Side-chain substitutions in a minibinder against a DUF4388 protein

The target was a DUF4388 domain-containing protein from Desertifilum, possibly a single domain of it, with this sequence: MDSNPLLPQVRVNSTQLLGQLQSGRLLQVDPRCSGGFILRKRHHAEFVGAGGAIGGLFDLDCVELIPVGNAAIAHPETYEERQVAYTTRQQWSHTLQQATELLVPLQRAQAALTVLSDYLGTETATPVSDELLALLVGVLPKTIASLRQSGTVRATPSLQQSAC

The starting design was an 87-residue minibinder: EEDEEDEEAKAFYRFLKSRLISQFYLTRAKFKDIELFDPVVKKFKKAMKKEDDPSNFKKAIKVFRYFKKNPGPSAEDLEEILEILEN

Predicted starting complex, target first:
């Protein structure tokens, strides 16, 4: 909870938060925020939106923490709050898990963009880098770039046919 | 072109291994059933060390399907995962 009413909106300090994650501190994406964080790890990334746990022993390997949209941090203080945060993190993981079952890389890339745009809005999702999107669903960054340059992803054959 | 498809497959394999390890640790934090869970994680990491082994890719896909359940794999599922990993 940000409780400093005398300051304008303060941006989340991603470097300080990353240090807390790497030390094993348990945090939570504020349940009331409209944004979230991309947690970049060595060979994959994860998106965690409102209410999801981050940190603990399951994010020690995070190498970059990227706020997306109006991202904020809360601290789950009770056992029940922590359990809700763990469950919410699992739900965020499941949001993209269905996309990771698509064997066609363009279909996974489209699914990643769709999920993020549905939650964050297109204006907030569009600046997310090709590299981060690629890590979210296990594709190459050029696959994301190709999808974005086509302009009309809905016309891409990946939704109707295997394009590979 | 064929090299690009190989690069895509390798990226996906590394992604699956990395994501499954994170899901193991998240599941452990939530459920506290550590007796069987830690041996499964150790065996999974060992089986996945050989990056270019096609049999390990098939194993990763099979294991991945157990972690799409909510609230996660049961003790019976963890025993099945161990059998998959022992081959």

All structures and outcomes here were predicted computationally, and none was checked by experiment.

The binder met the target mainly through helix 1. At one end, its Glu4 formed a salt bridge with target Lys142, and its Phe15 nestled between target His44, Thr100 and the stretch from Leu135 to Gly138. Farther along, binder Ser18, Arg19, Ser22 and Gln23 made hydrogen bonds, and binder Tyr25, Leu26 and Ala29 gathered around target Phe58. Helix 3 of the binder lay against the target helix that carried His94, Gln97 and Glu101.

1. K68R changed a lysine in the binder's helix 3 that lay against target Gln97, formed a salt bridge with Glu101 and hydrogen-bonded through its backbone to His94. Once the substitution was made, the predicted interaction with the target was strengthened, and this variant became the running best. Arg68 kept the salt bridge but gave up the other partners, and binder Lys30 and Phe67 lost hydrogen bonds. New ones linked binder Ser22 to target Glu46 and binder Gln23 to target Ser93. The broad guanidinium group may have paired better with the carboxylate, though the shifts elsewhere could also have contributed.

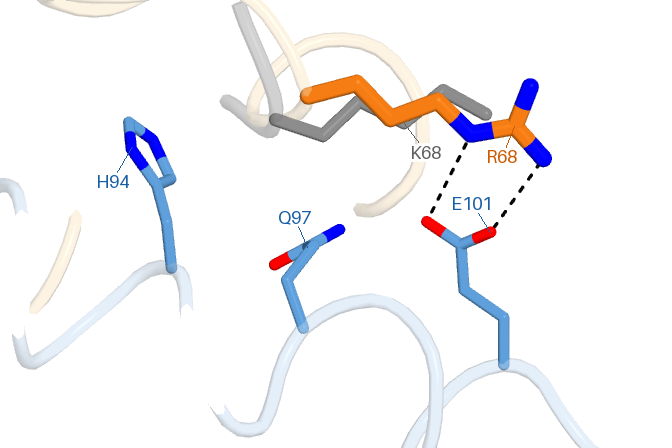
K68R, with the old side chain in gray, the new one in orange, and target His94, Gln97 and Glu101 in blue. These views use one predicted model apiece and draw its polar contacts as dashes; the text follows the consensus of the predictions, so the two can differ.

2. F15V replaced the helix 1 ring that touched target His44, Thr100 and Leu135 through Gly138. The predicted consequence was weakened binding relative to the running best. Val15 no longer reached target Thr100 or Leu136, and binder Ser18 lost its hydrogen bond to target His44. Valine was probably too short to fill the site, and new polar contacts from binder Arg19 apparently did not compensate.

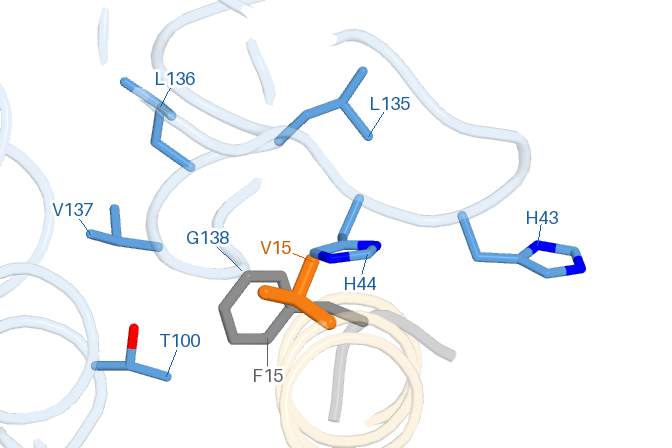
F15V among target His43, His44, Thr100 and Leu135 through Gly138.

3. F67L altered a helix 3 residue that only grazed target His94 and Gln97. With this substitution in the binder, the complex was expected to be less stable. Leu67 had no lasting contact with the target, and the hydrogen bonds from binder Ser22 to target Glu46 and binder Gln23 to target Ser93 disappeared. The ring may have helped to position its neighbours despite making little contact itself.

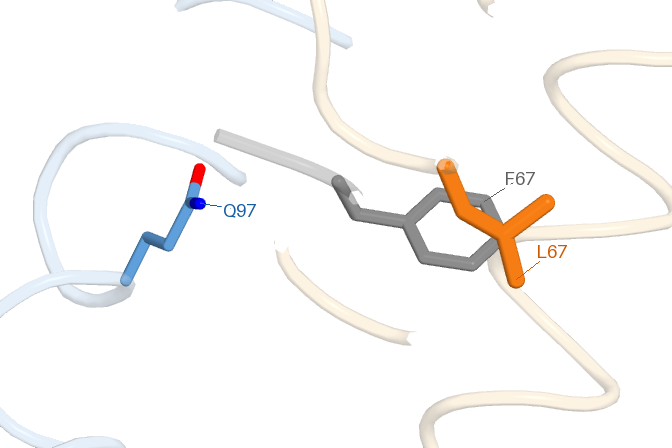
F67L beside target Gln97.

4. Y25F removed the hydroxyl from a helix 1 tyrosine that rested against target Phe58. Our model suggested that this hindered recognition of the target. Phe25 still met the same target ring, and binder Lys30 regained a hydrogen bond to target Gln90, so the contacts did not explain the result.

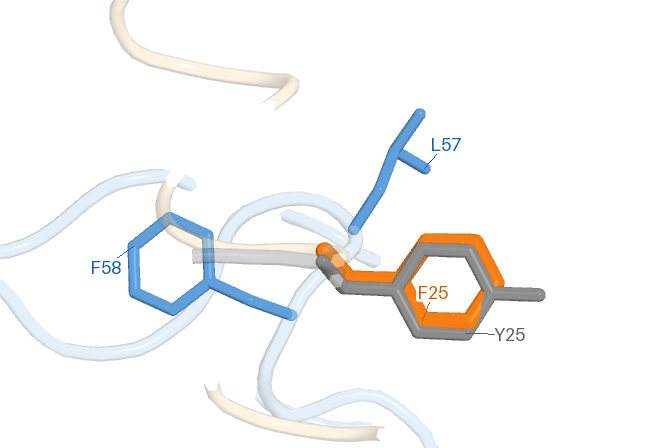
Y25F with target Leu57 and Phe58.

5. P71Q changed a proline in the loop after helix 3, whose backbone hydrogen-bonded to target Gln90. Once glutamine was in place, the modelled interaction was about the same as in the running best, which kept its proline. Gln71 only brushed target Gln90, suggesting that the backbone bond contributed little.

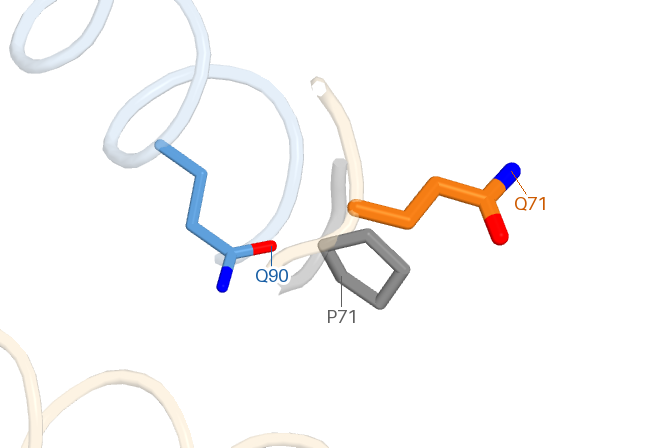
P71Q next to target Gln90.

6. Y25H put a smaller, more polar ring where binder Tyr25 leaned on target Phe58. The computed consequence was weaker binding. His25 kept that contact, while hydrogen bonds elsewhere were gained with target Gln90 and Gln97 and lost with Glu46 and Ser93. Taken with Y25F, this suggested that both tyrosine's ring and its hydroxyl mattered, although no target partner for the hydroxyl was evident.

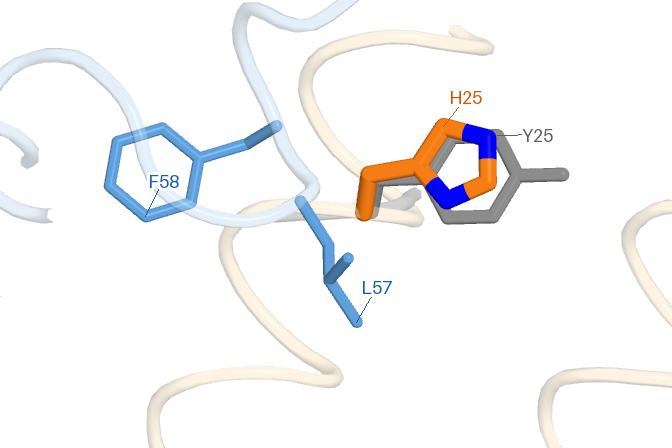
Y25H with target Leu57 and Phe58.

7. A29L enlarged a small residue late in helix 1 that sat against target Phe58 and Tyr86. With the binder carrying this leucine, the complex was predicted to be less stable. Leu29 touched the same rings, but binder Leu26 lost contact with target Gln90. Although leucine generally suits aromatic neighbours, its bulk may have disturbed a close fit here.

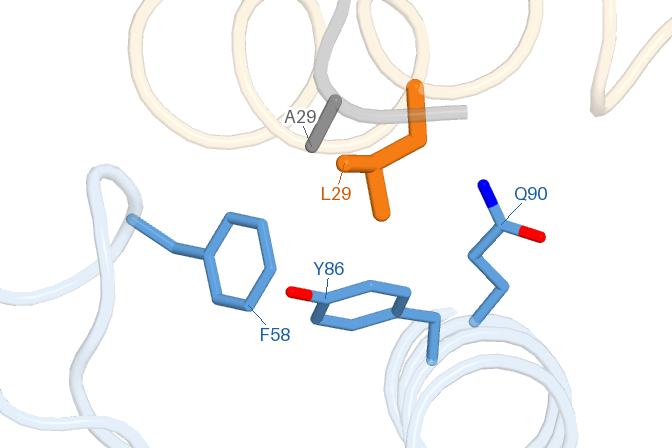
A29L near target Phe58, Tyr86 and Gln90.

8. Q23V replaced a glutamine in the middle of the helix 1 binding face that hydrogen-bonded to target Ser93. Our model indicated that the substitution impaired recognition of the target. Val23 made only glancing contact with target Ser93 and Gln97, and the backbone of binder Phe64 lost its bond to target Gln97. A short nonpolar side chain probably left this polar patch without a suitable partner.

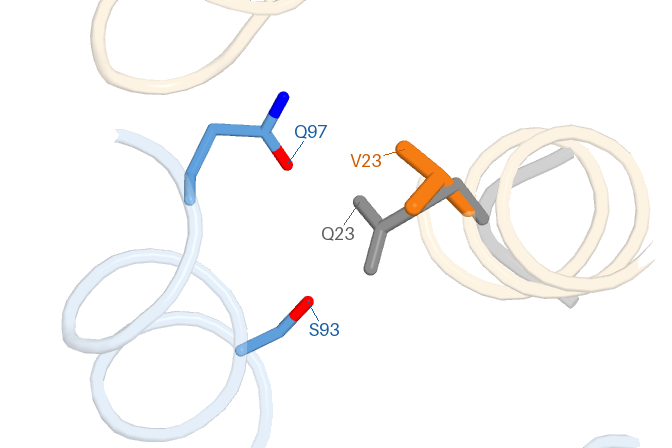
Q23V with target Ser93 and Gln97.

9. F15L exchanged the binder ring lying between target His44, Thr100 and Leu135 through Gly138 for a branched aliphatic group. Once this change was made, the predicted interaction was undermined. Leu15 retained target His44, Val137 and Gly138 but lost Thr100, Leu135 and Leu136. As with valine, hydrophobic character alone seemed insufficient without the reach and flat surface of the ring.

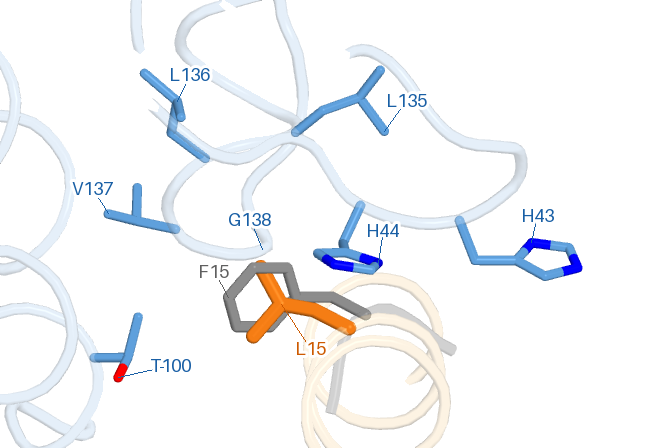
F15L among target His43, His44, Thr100 and Leu135 through Gly138.

10. L26D introduced a negative charge in helix 1, where leucine had been tucked against target Phe58, Arg89 and Gln90. The predicted consequence was greatly weakened binding. Asp26 kept only target Phe58 of those partners and lay close to the negatively charged target Glu46. Binder Tyr25 also parted from target Phe58, and binder Ser22 lost its hydrogen bond to target Lys41. Charge repulsion and the cost of shielding a carboxylate from water probably added to the loss of hydrophobic contact.

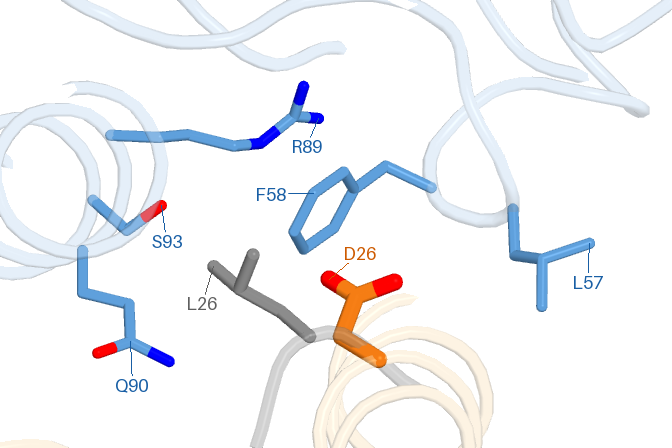
L26D with target Leu57, Phe58, Arg89, Gln90 and Ser93.

11. E8I replaced a glutamate early in helix 1 that lay along target Pro105 and Leu140 and hydrogen-bonded to Thr143. When the binder acquired isoleucine here, the modelled complex was less stable. Ile8 preserved the nonpolar contacts but could not make the hydrogen bond, and binder Ser22 lost its bond to target Glu46. Glutamate apparently served this mixed surface with both its carbon chain and its polar tip.

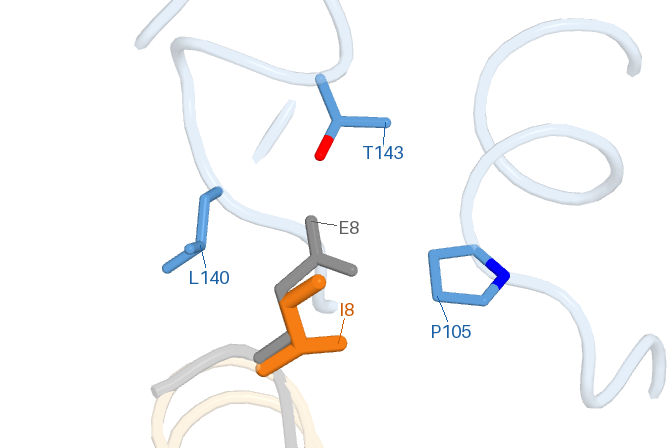
E8I beside target Pro105, Leu140 and Thr143.

12. F64R placed a positive charge in helix 3, where phenylalanine had covered target Gln97, Thr100 and Glu101 and bonded to Gln97 through its backbone. Our model suggested that this enhanced recognition of the target, and F64R joined K68R in the running best. Arg64 stayed against target Glu101 and hydrogen-bonded to the backbone of target Thr100. Binder Ser22 gained a bond to target His44, and binder Gln23 switched from target Ser93 to Gln97. Arginine probably matched this polar, acidic surface better than a nonpolar ring had.

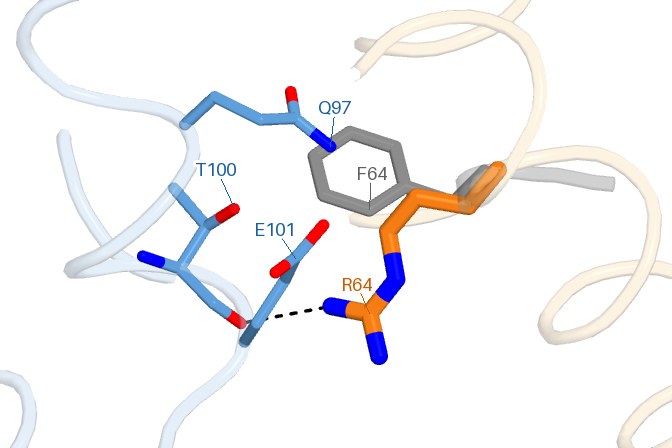
F64R with target Gln97, Thr100 and Glu101.

13. K30F changed a lysine near the end of helix 1 that only skimmed target Tyr86, Thr87 and Gln90. Once it was made, the predicted interaction was strengthened, and the running best now carried K30F, F64R and K68R. Phe30 settled against target Gln83 and Tyr86. Nearby, binder Thr27 hydrogen-bonded to target Gln90, binder Arg28 bonded to the backbone of target Leu57, and binder Lys32 reached target Tyr79, although binder Arg19 and Ser22 gave up some contact. The ring plausibly offered the target tyrosine a broader surface and seated this end of the helix more closely.

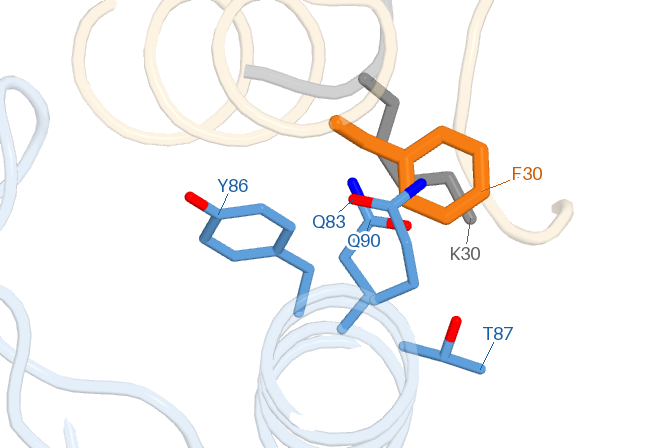
K30F near target Gln83, Tyr86, Thr87 and Gln90.

14. F15S put a small polar residue in place of the binder ring that still spanned target His44, Thr100 and Leu135 through Gly138. The computed consequence was weaker binding than in the running best. Ser15 hardly reached the site. Binder Arg19 left target Ser93 and Gln97 for the backbones of target Ala45, Leu135 and Leu136. As with valine and leucine, the likely cause was an underfilled site, which those new hydrogen bonds did not offset.

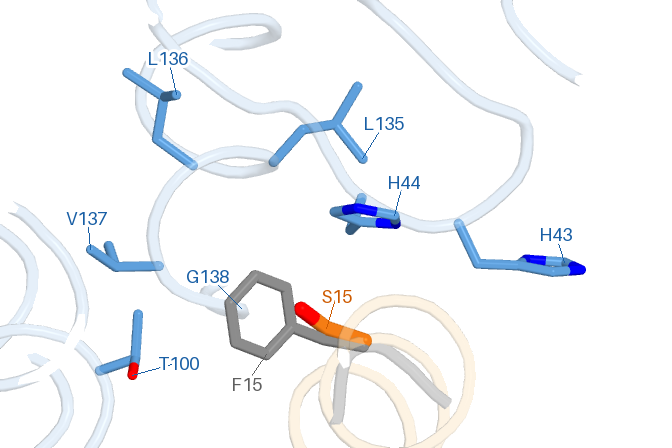
F15S among target His43, His44, Thr100 and Leu135 through Gly138.

15. S22T added a methyl group to a helix 1 serine that hydrogen-bonded to target Lys41. With this substitution, the complex was expected to be about as stable as before, and the running best kept serine. Thr22 made the same bond, presumably because the hydroxyl was retained. Bonds from binder Arg28 to target Leu57 and binder Arg68 to target His94 lapsed without evident cost.

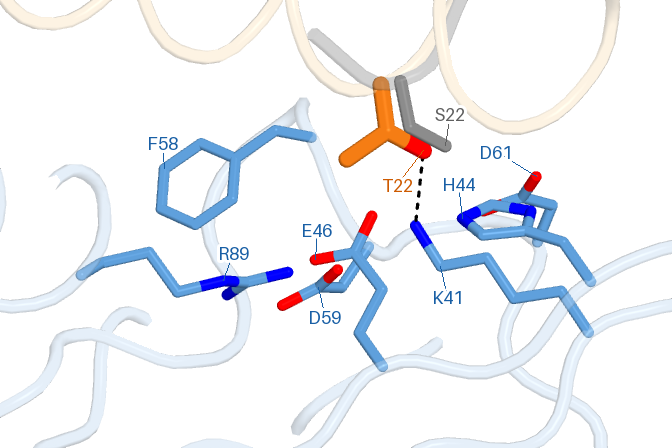
S22T with target residues including Lys41, His44, Glu46 and Phe58.

16. F12W enlarged a helix 1 ring that lay against target Arg108 and Gly138. Our model suggested that recognition of the target was essentially unaffected, and the substitution was not carried forward. Trp12 kept those partners and also reached target Thr100, while binder Glu8 and Thr27 lost their hydrogen bonds to target Thr143 and Gln90. The gain and the losses may have cancelled.

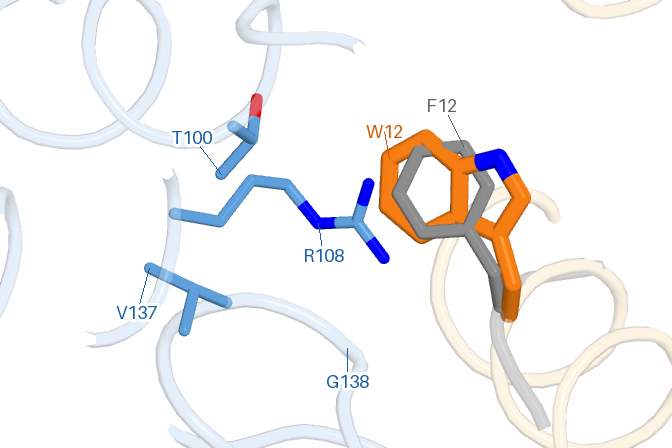
F12W beside target Thr100, Arg108, Val137 and Gly138.

17. R14L removed the charge from a helix 1 residue that rested on target His43. Once leucine was introduced, the predicted interaction was roughly preserved, and the running best stayed unchanged. Leu14 touched the same histidine, which suggested that this contact needed side-chain surface more than a positive charge.

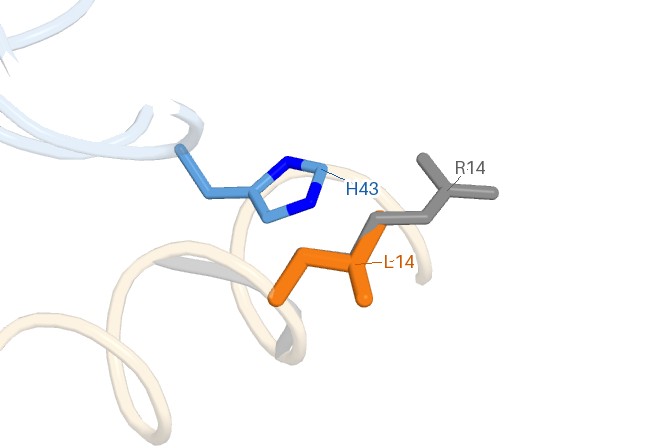
R14L next to target His43.

The best design overall combined K30F, F64R and K68R. It was predicted to bind far better than the starting design, and its interface was modelled with confidence.

Its sequence was: EEDEEDEEAKAFYRFLKSRLISQFYLTRAFFKDIELFDPVVKKFKKAMKKEDDPSNFKKAIKVRRYFRKNPGPSAEDLEEILEILEN

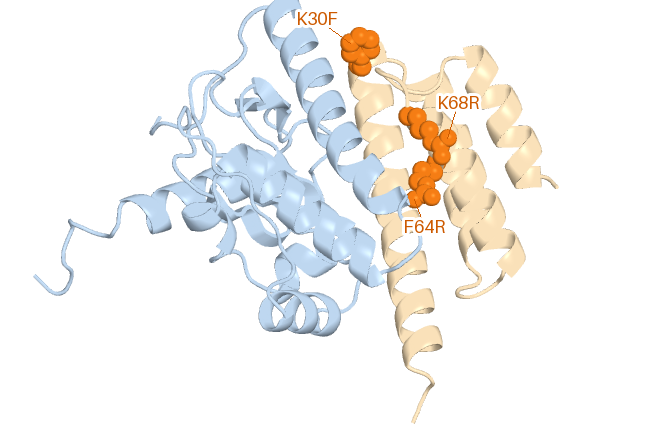
The final complex, with the target in pale blue, the binder in pale orange, and the side chains changed by K30F, F64R and K68R as orange spheres.

Against this target, the predictions favored a binder helix with hydrophobic anchors on either side of a polar middle. One anchor was binder Phe15, set between target His44, Thr100 and Leu135 through Gly138, where every smaller side chain tried fared worse. The other faced target Phe58 and Tyr86, and there the preferred binder residues were tyrosine at 25, leucine at 26, a small alanine at 29 and an aromatic ring at 30.

Around those anchors, the predictions favored hydrogen-bonding side chains on the binder: glutamate at 8, glutamine at 23, and either serine or threonine at 22. On helix 3 they favored arginines at 64 and 68, facing target Glu101, with phenylalanine retained at 67. Binder positions 12, 14 and 71 each tolerated the one alternative tried. The predictions argued against shrinking the binder's Phe15 or Phe67, swapping its Tyr25 for phenylalanine or histidine, adding bulk at 29 or making 8 or 23 nonpolar, and most strongly against placing a negative charge at 26, close to target Glu46.